Scientist: The target is a RinA-family phage transcriptional regulator from Anaerococcus, possibly just one domain of it. Where does our 63-residue minibinder sit?

Target: MNYRKIRESRKRRENIEIVKVRLSNYGKNLKLIDDIRAEIVEKRDRLDALRCGWSDSDPTFSGGTSQEEKIILILDEIKFLEDEIRKILLDCEEISNAIAKLNDNMLQSIVFRLWVYDKYSDKHDTIRGIARKYDLSKNMIWRKSDTALLSIYKSLYND

Starting binder: MSLEDLAKMILNADEDDRPELLREFFDMLAELEEDDSSSAEEIENGYKMFFDALKEVYEKKKQ

This is the structural model for those sequences.
Amino acid sequence: MNYRKIRESRKRRENIEIVKVRLSNYGKNLKLIDDIRAEIVEKRDRLDALRCGWSDSDPTFSGGTSQEEKIILILDEIKFLEDEIRKILLDCEEISNAIAKLNDNMLQSIVFRLWVYDKYSDKHDTIRGIARKYDLSKNMIWRKSDTALLSIYKSLYND
Amino acid sequence: MSLEDLAKMILNADEDDRPELLREFFDMLAELEEDDSSSAEEIENGYKMFFDALKEVYEKKKQ
């Protein structure tokens, strides 16, 4: 038994799994931005309603301080959500660049279909569809997937 | 809106708007891939337009 080959094979599989997790999170993060922006819009609408009711010409609101505190809390929540979006943007840019560096549009399609989209419950059926579209064997699609994932790993952790 | 239009929009988009354009582009590519009438060449060209534009955006930011 060749222990060097076994250790290298395990490292390769570990690197592949790391990238799969990053790609899955990338797909989720793109959708999460939409949810966060929808929440910001809702909070801005609430803020506008409070400011309209809190005009200087109508000082009858609950001691001013209570409404002022509500406005400050909403502004802080919006700022927090905007900061969360910026963190997600930086992570997504890193992953997008790594996928772009594959410089192979078939590999990009394979990576996206298998690992970024979370809509497919059966990887076997997805692989069959890809293999049919590109007129390649299923085994070839799996090998191209591994090649792409290892190349992405290099882009993320060695450059 | 076409894939080419989205690629042009990505080149000019602010950083904050780019994720929405990415998601729209990916959704259009997914629809194209699931369309039985589309060819592998059409799909590959869609990815080319998209990632060529994205590489240009990223290279500008590094300068």

Colleague: Its second and third helices lie against a mostly helical surface that includes the target's Y26, D34, S109, F112 and K133. All structures and outcomes here are computed predictions, with no binding measured.

Scientist: Does the binder mutant D36G/E44Q/K48L gain or lose affinity?

Colleague: It is predicted to lose a great deal, and no reliable pose emerges. E44 packed against target N105 and Y134, while D36 and K48 only grazed the target. Glycine may loosen the loop, but the effects can't be separated.

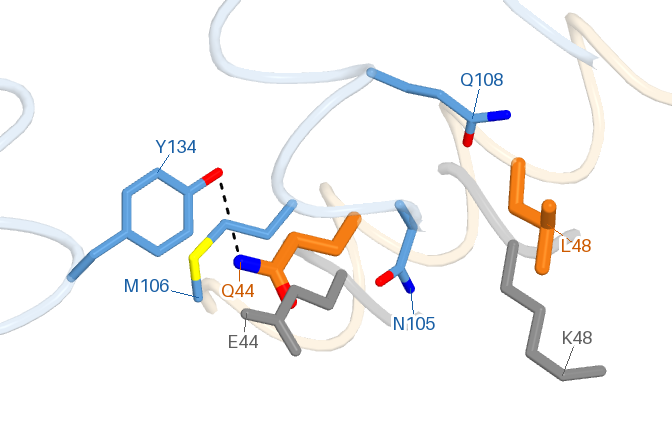
E44Q/K48L near target N105 and Y134, with old side chains gray, new ones orange and target residues blue. The close-ups each come from a single predicted structure, whose polar contacts are dashed; the text counts only contacts that most of the models share.

Scientist: Quick check on Y47L/Y58Q: gain, loss or wash?

Colleague: A predicted gain. L47 keeps the tyrosine's packing on target S109 and F112 and trades Q108 for N105. Y58 rested on target E93 and N97, whereas Q58 hydrogen-bonds to both, so an amide seems to suit that polar patch. Either edit could be responsible. This becomes the reference, our running best.

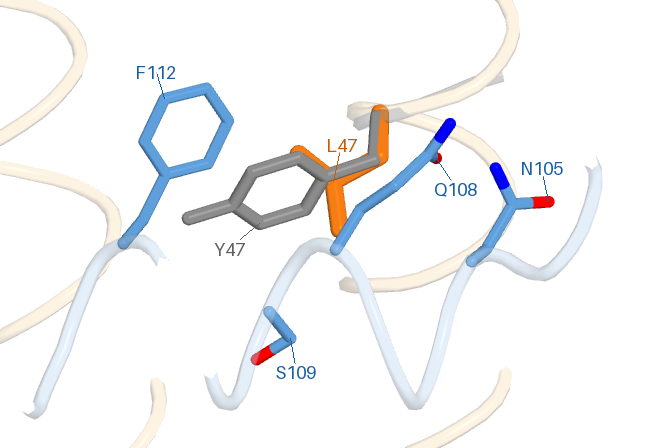
Y47L beside target N105, Q108, S109 and F112.

Scientist: Does L32F/L47Q/Q58E damage binding?

Colleague: Badly, in the model, which finds no convincing pose. L32 made a backbone hydrogen bond to target K133. Plausibly, Q47 is too polar beside target F112, and E58 is repelled by target E93.

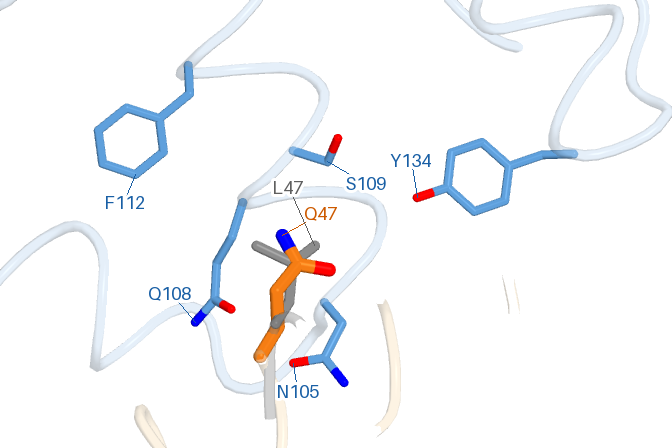
L47Q beside target N105, S109 and F112.

Scientist: Which way does affinity move with E15K/D36Y?

Colleague: Sharply downward, by prediction, with no dependable pose. E15 only brushed the target, but D36 formed a salt bridge with target R132, which tyrosine cannot replace. That may contribute.

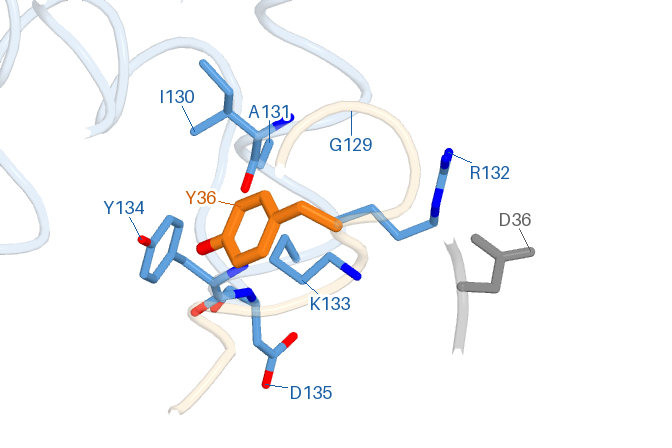
D36Y, overlaid on the earlier design's pose, near target R132 and K133.

Scientist: Your verdict on R23E/L47E: tighter, looser or the same?

Colleague: Much looser, as modelled, and the placement is uncertain. R23 lay against target L30, close to the acidic D34, and L47 against F112. Both look like poor settings for a negative charge.

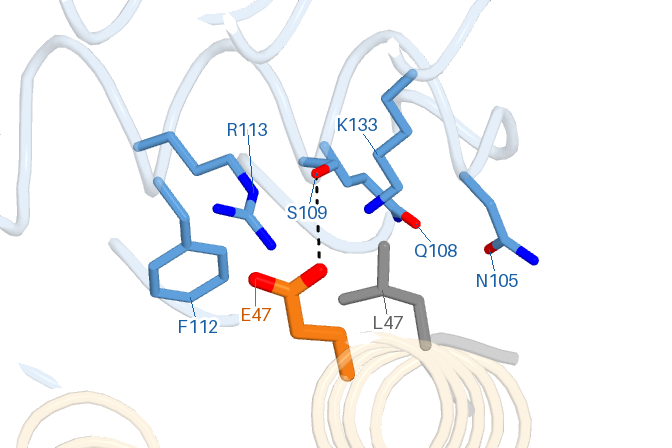
L47E beside target N105, S109 and F112.

Scientist: Does F26Q/E34F gain or lose affinity against the reference?

Colleague: It gains a lot of predicted affinity. Binder F26 packed among target Y26, L30, F112, V116 and Y117, whereas Q26 hydrogen-bonds to target Y26. Binder E34 had a salt bridge to target R113, and F34 instead packs on R113, Y117 and K119. An aromatic ring and long basic side chains make good neighbors for phenylalanine, though neither edit is isolated. Both carry forward in the new reference.

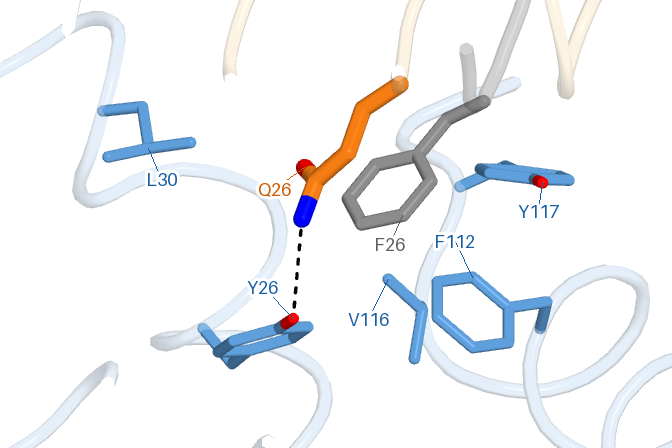
F26Q among target Y26, L30, F112 and Y117.

Scientist: Is F50Y/K61I a gain, a loss or a wash?

Colleague: A large predicted loss, without a credible pose. F50 only skimmed target Y26 and F112, and K61 had no lasting contact, so the contacts don't explain it.

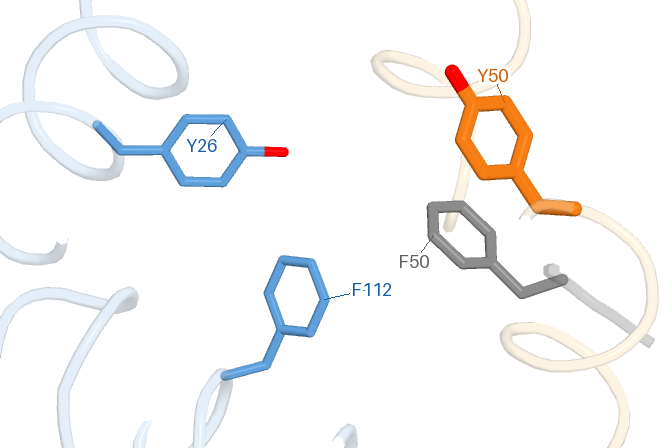
F50Y near target Y26 and F112.

Scientist: Does L3P/R23I hurt binding?

Colleague: Predicted binding suffers greatly. R23 packed along target L30, K31 and D34, with a salt bridge to D34. I23 touches target I33 and R37 instead, and binder D27 now sits near D34, acid against acid. Position 3 stays clear of the target, but proline could disturb the first helix.

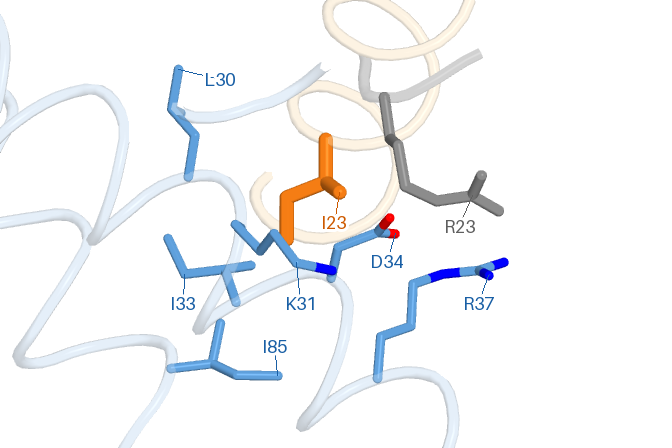
R23I near target L30, I33, D34 and R37.

Scientist: Where does E33I/D35S take affinity?

Colleague: Far downward in the prediction. Binder E33 hydrogen-bonded to target S109. The isoleucine packs on target F112 and R113 and keeps the backbone bond to R113, but its side chain cannot hydrogen-bond. S35 preserves the backbone bond to target K133, so suspicion leans toward position 33.

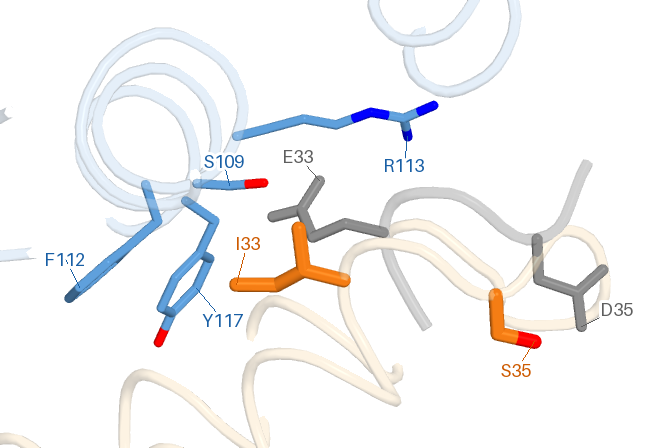
E33I/D35S, with target S109, F112, R113 and Y117.

Scientist: Tighter, looser or the same with R23I/E33I?

Colleague: Predicted to be far looser. Both isoleucines find packing, but the salt bridge to target D34 and the hydrogen bond to target S109 are gone. Greasy contact apparently doesn't compensate.

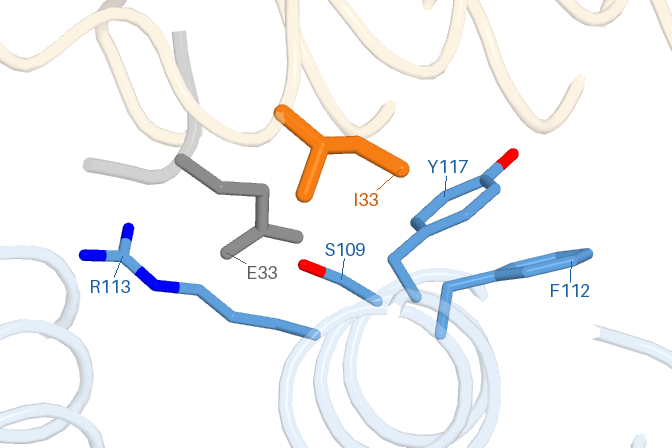
E33I beside target S109, F112, R113 and Y117.

Scientist: Does P19I/L54M/K61I gain or lose affinity?

Colleague: It loses heavily in the model and has no settled pose. P19 packed on target I33 and L89, while L54 just reached target S96 and K61 made no stable contact. Replacing proline might alter the start of the second helix, but the cause is unresolved.

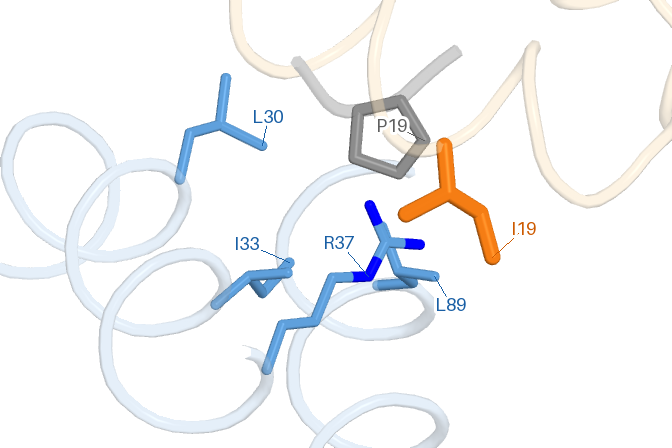
P19I, overlaid on the earlier design's pose, near target I33 and L89.

Scientist: Quick check on E33I/A40P: gain, loss or wash?

Colleague: A large computed loss. P40 keeps alanine's contact with target Y134 and adds K133, though binder S38 loses a hydrogen bond to K133. Binder position 33 again gives up its bond to target S109, a recurring feature of the E33I mutants.

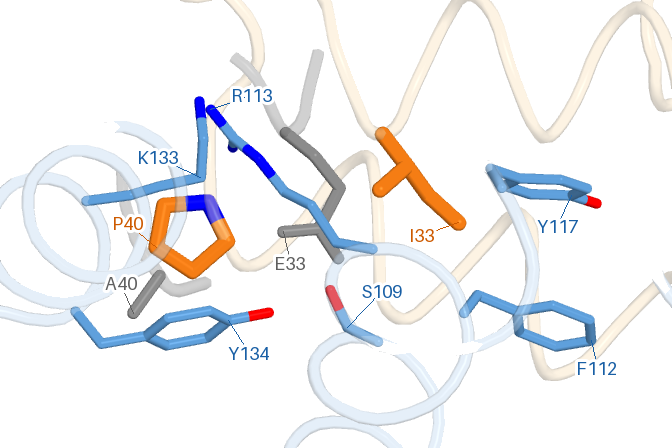
E33I/A40P, with target S109, R113, K133 and Y134.

Scientist: Does R23P/F50Y damage binding?

Colleague: Severely, by prediction, leaving no trustworthy pose. Proline removes the salt bridge to target D34 and probably distorts the second helix. F50 had only marginal contact, and its edit can't be judged separately.

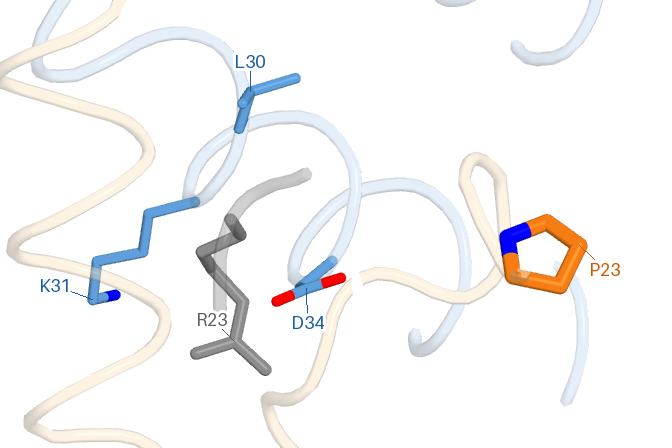
R23P, overlaid on the earlier design's pose, near target L30, K31 and D34.

Scientist: Which direction does affinity go with E33I/L54M/K61I?

Colleague: Steeply down, as computed, with no clear placement. L54 and K61 offered little contact, so losing E33's bond to target S109 is the visible suspect. However, L54M/K61I also appeared in a weak mutant that kept E33.

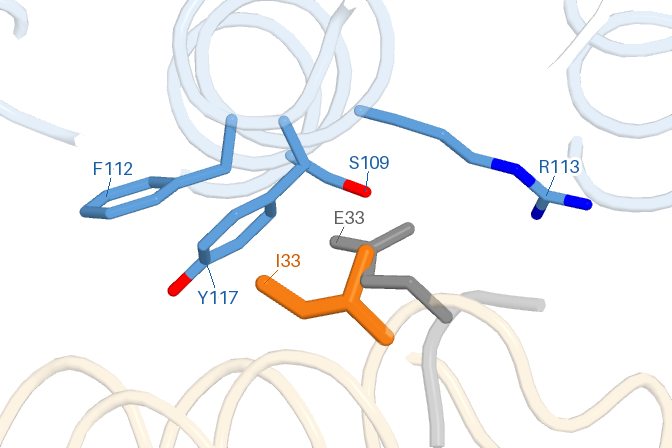
E33I near target S109, F112, R113 and Y117.

Scientist: And the verdict on L22H/L29D?

Colleague: Much looser is the prediction, and the pose is unreliable. These leucines only grazed target L30 and Y117, respectively. Polar replacements may upset the binder's own packing, which the interface contacts can't confirm.

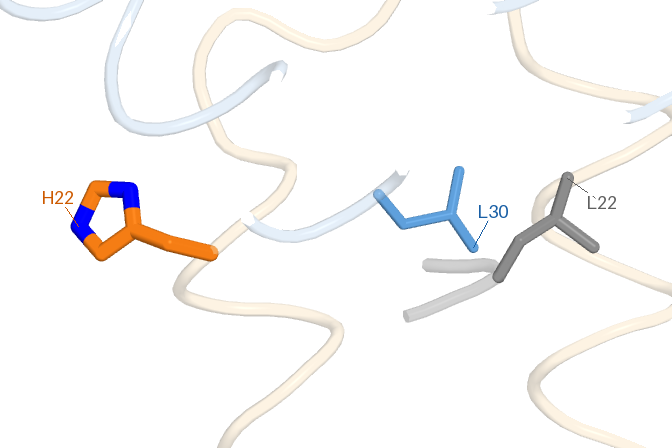
L22H, overlaid on the earlier design's pose, near target L30.

Scientist: Does Q26F/E33A gain or lose affinity?

Colleague: It is expected to lose a great deal, with no firm pose. The side-chain hydrogen bonds to target Y26 and S109 both become impossible. Phenylalanine at 26 worked in earlier references, which hints that losing E33 matters, without proving it.

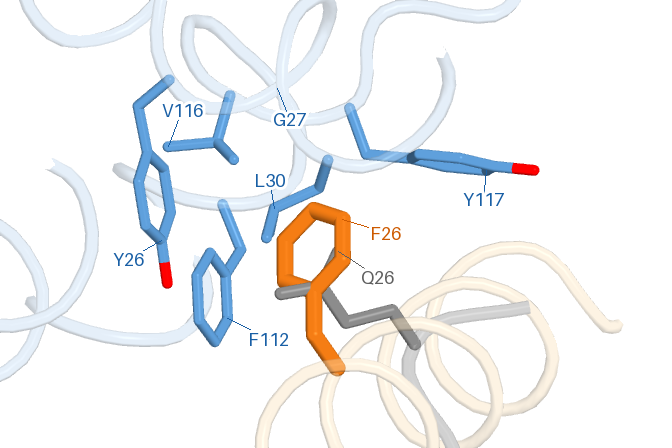
Q26F among target Y26, L30, F112 and Y117.

Scientist: Gain, loss or wash for D27K/L47I/F50Y?

Colleague: A predicted gain, and it becomes the reference. D27 had no consistent contact, whereas K27 packs on target D34 and joins R23 in salt-bridging it. I47 keeps target Q108 and S109 and trades F112 for N105. Y50 only brushes target Y26 and S96. The added charge pair is an attractive explanation, but it isn't isolated. F50Y is evidently tolerable here, despite appearing in weak mutants.

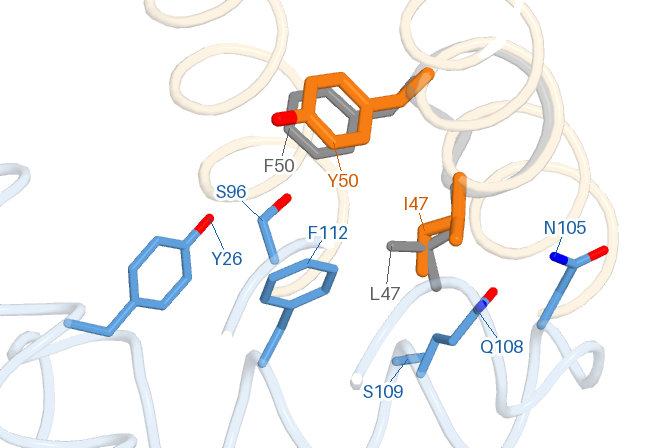
L47I/F50Y near target Y26, S96, N105, Q108, S109 and F112.

Scientist: Which design is best overall?

Colleague: That one, with F26Q/D27K/E34F/Y47I/F50Y/Y58Q relative to the start. It is predicted to bind far better than the starting design, and its interface is modelled with confidence.

Final binder: MSLEDLAKMILNADEDDRPELLREFQKMLAELEFDDSSSAEEIENGIKMYFDALKEVQEKKKQ

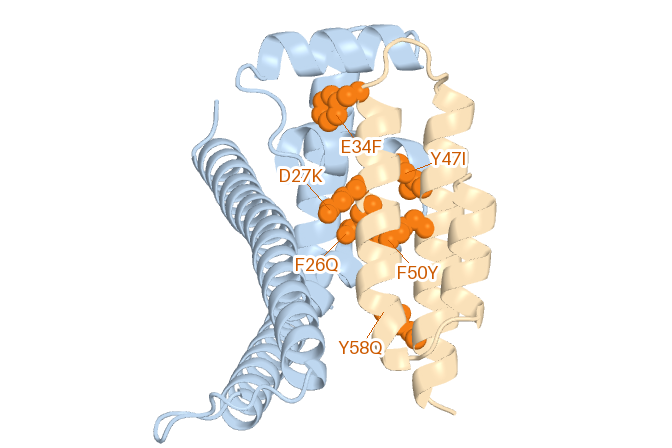
The final complex, with the target pale blue, the binder pale orange and side chains that differ from the start as orange spheres.

Scientist: So what does this target want from a binder?

Colleague: The predictions favor positive residues at binder 23 and 27, facing target D34, and hydrogen-bonding side chains at 26, 33 and 58: glutamine for target Y26, glutamate for S109 and glutamine for N97. They favor an aromatic at binder 34 against target R113 and Y117, an aliphatic residue at 47 beside target Q108 and S109, and binder F51 against target I99, A100 and F112. The binder's loop at 35 to 38 holds target K133, largely through backbone hydrogen bonds, while binder A40 and E44 pack on target Y134.

They argue against replacing binder R23 or E33, putting glutamine or glutamate at 47, making the leucines at 22 and 29 polar, or adding proline within helices. Every mutant combined edits, so these preferences remain inferences.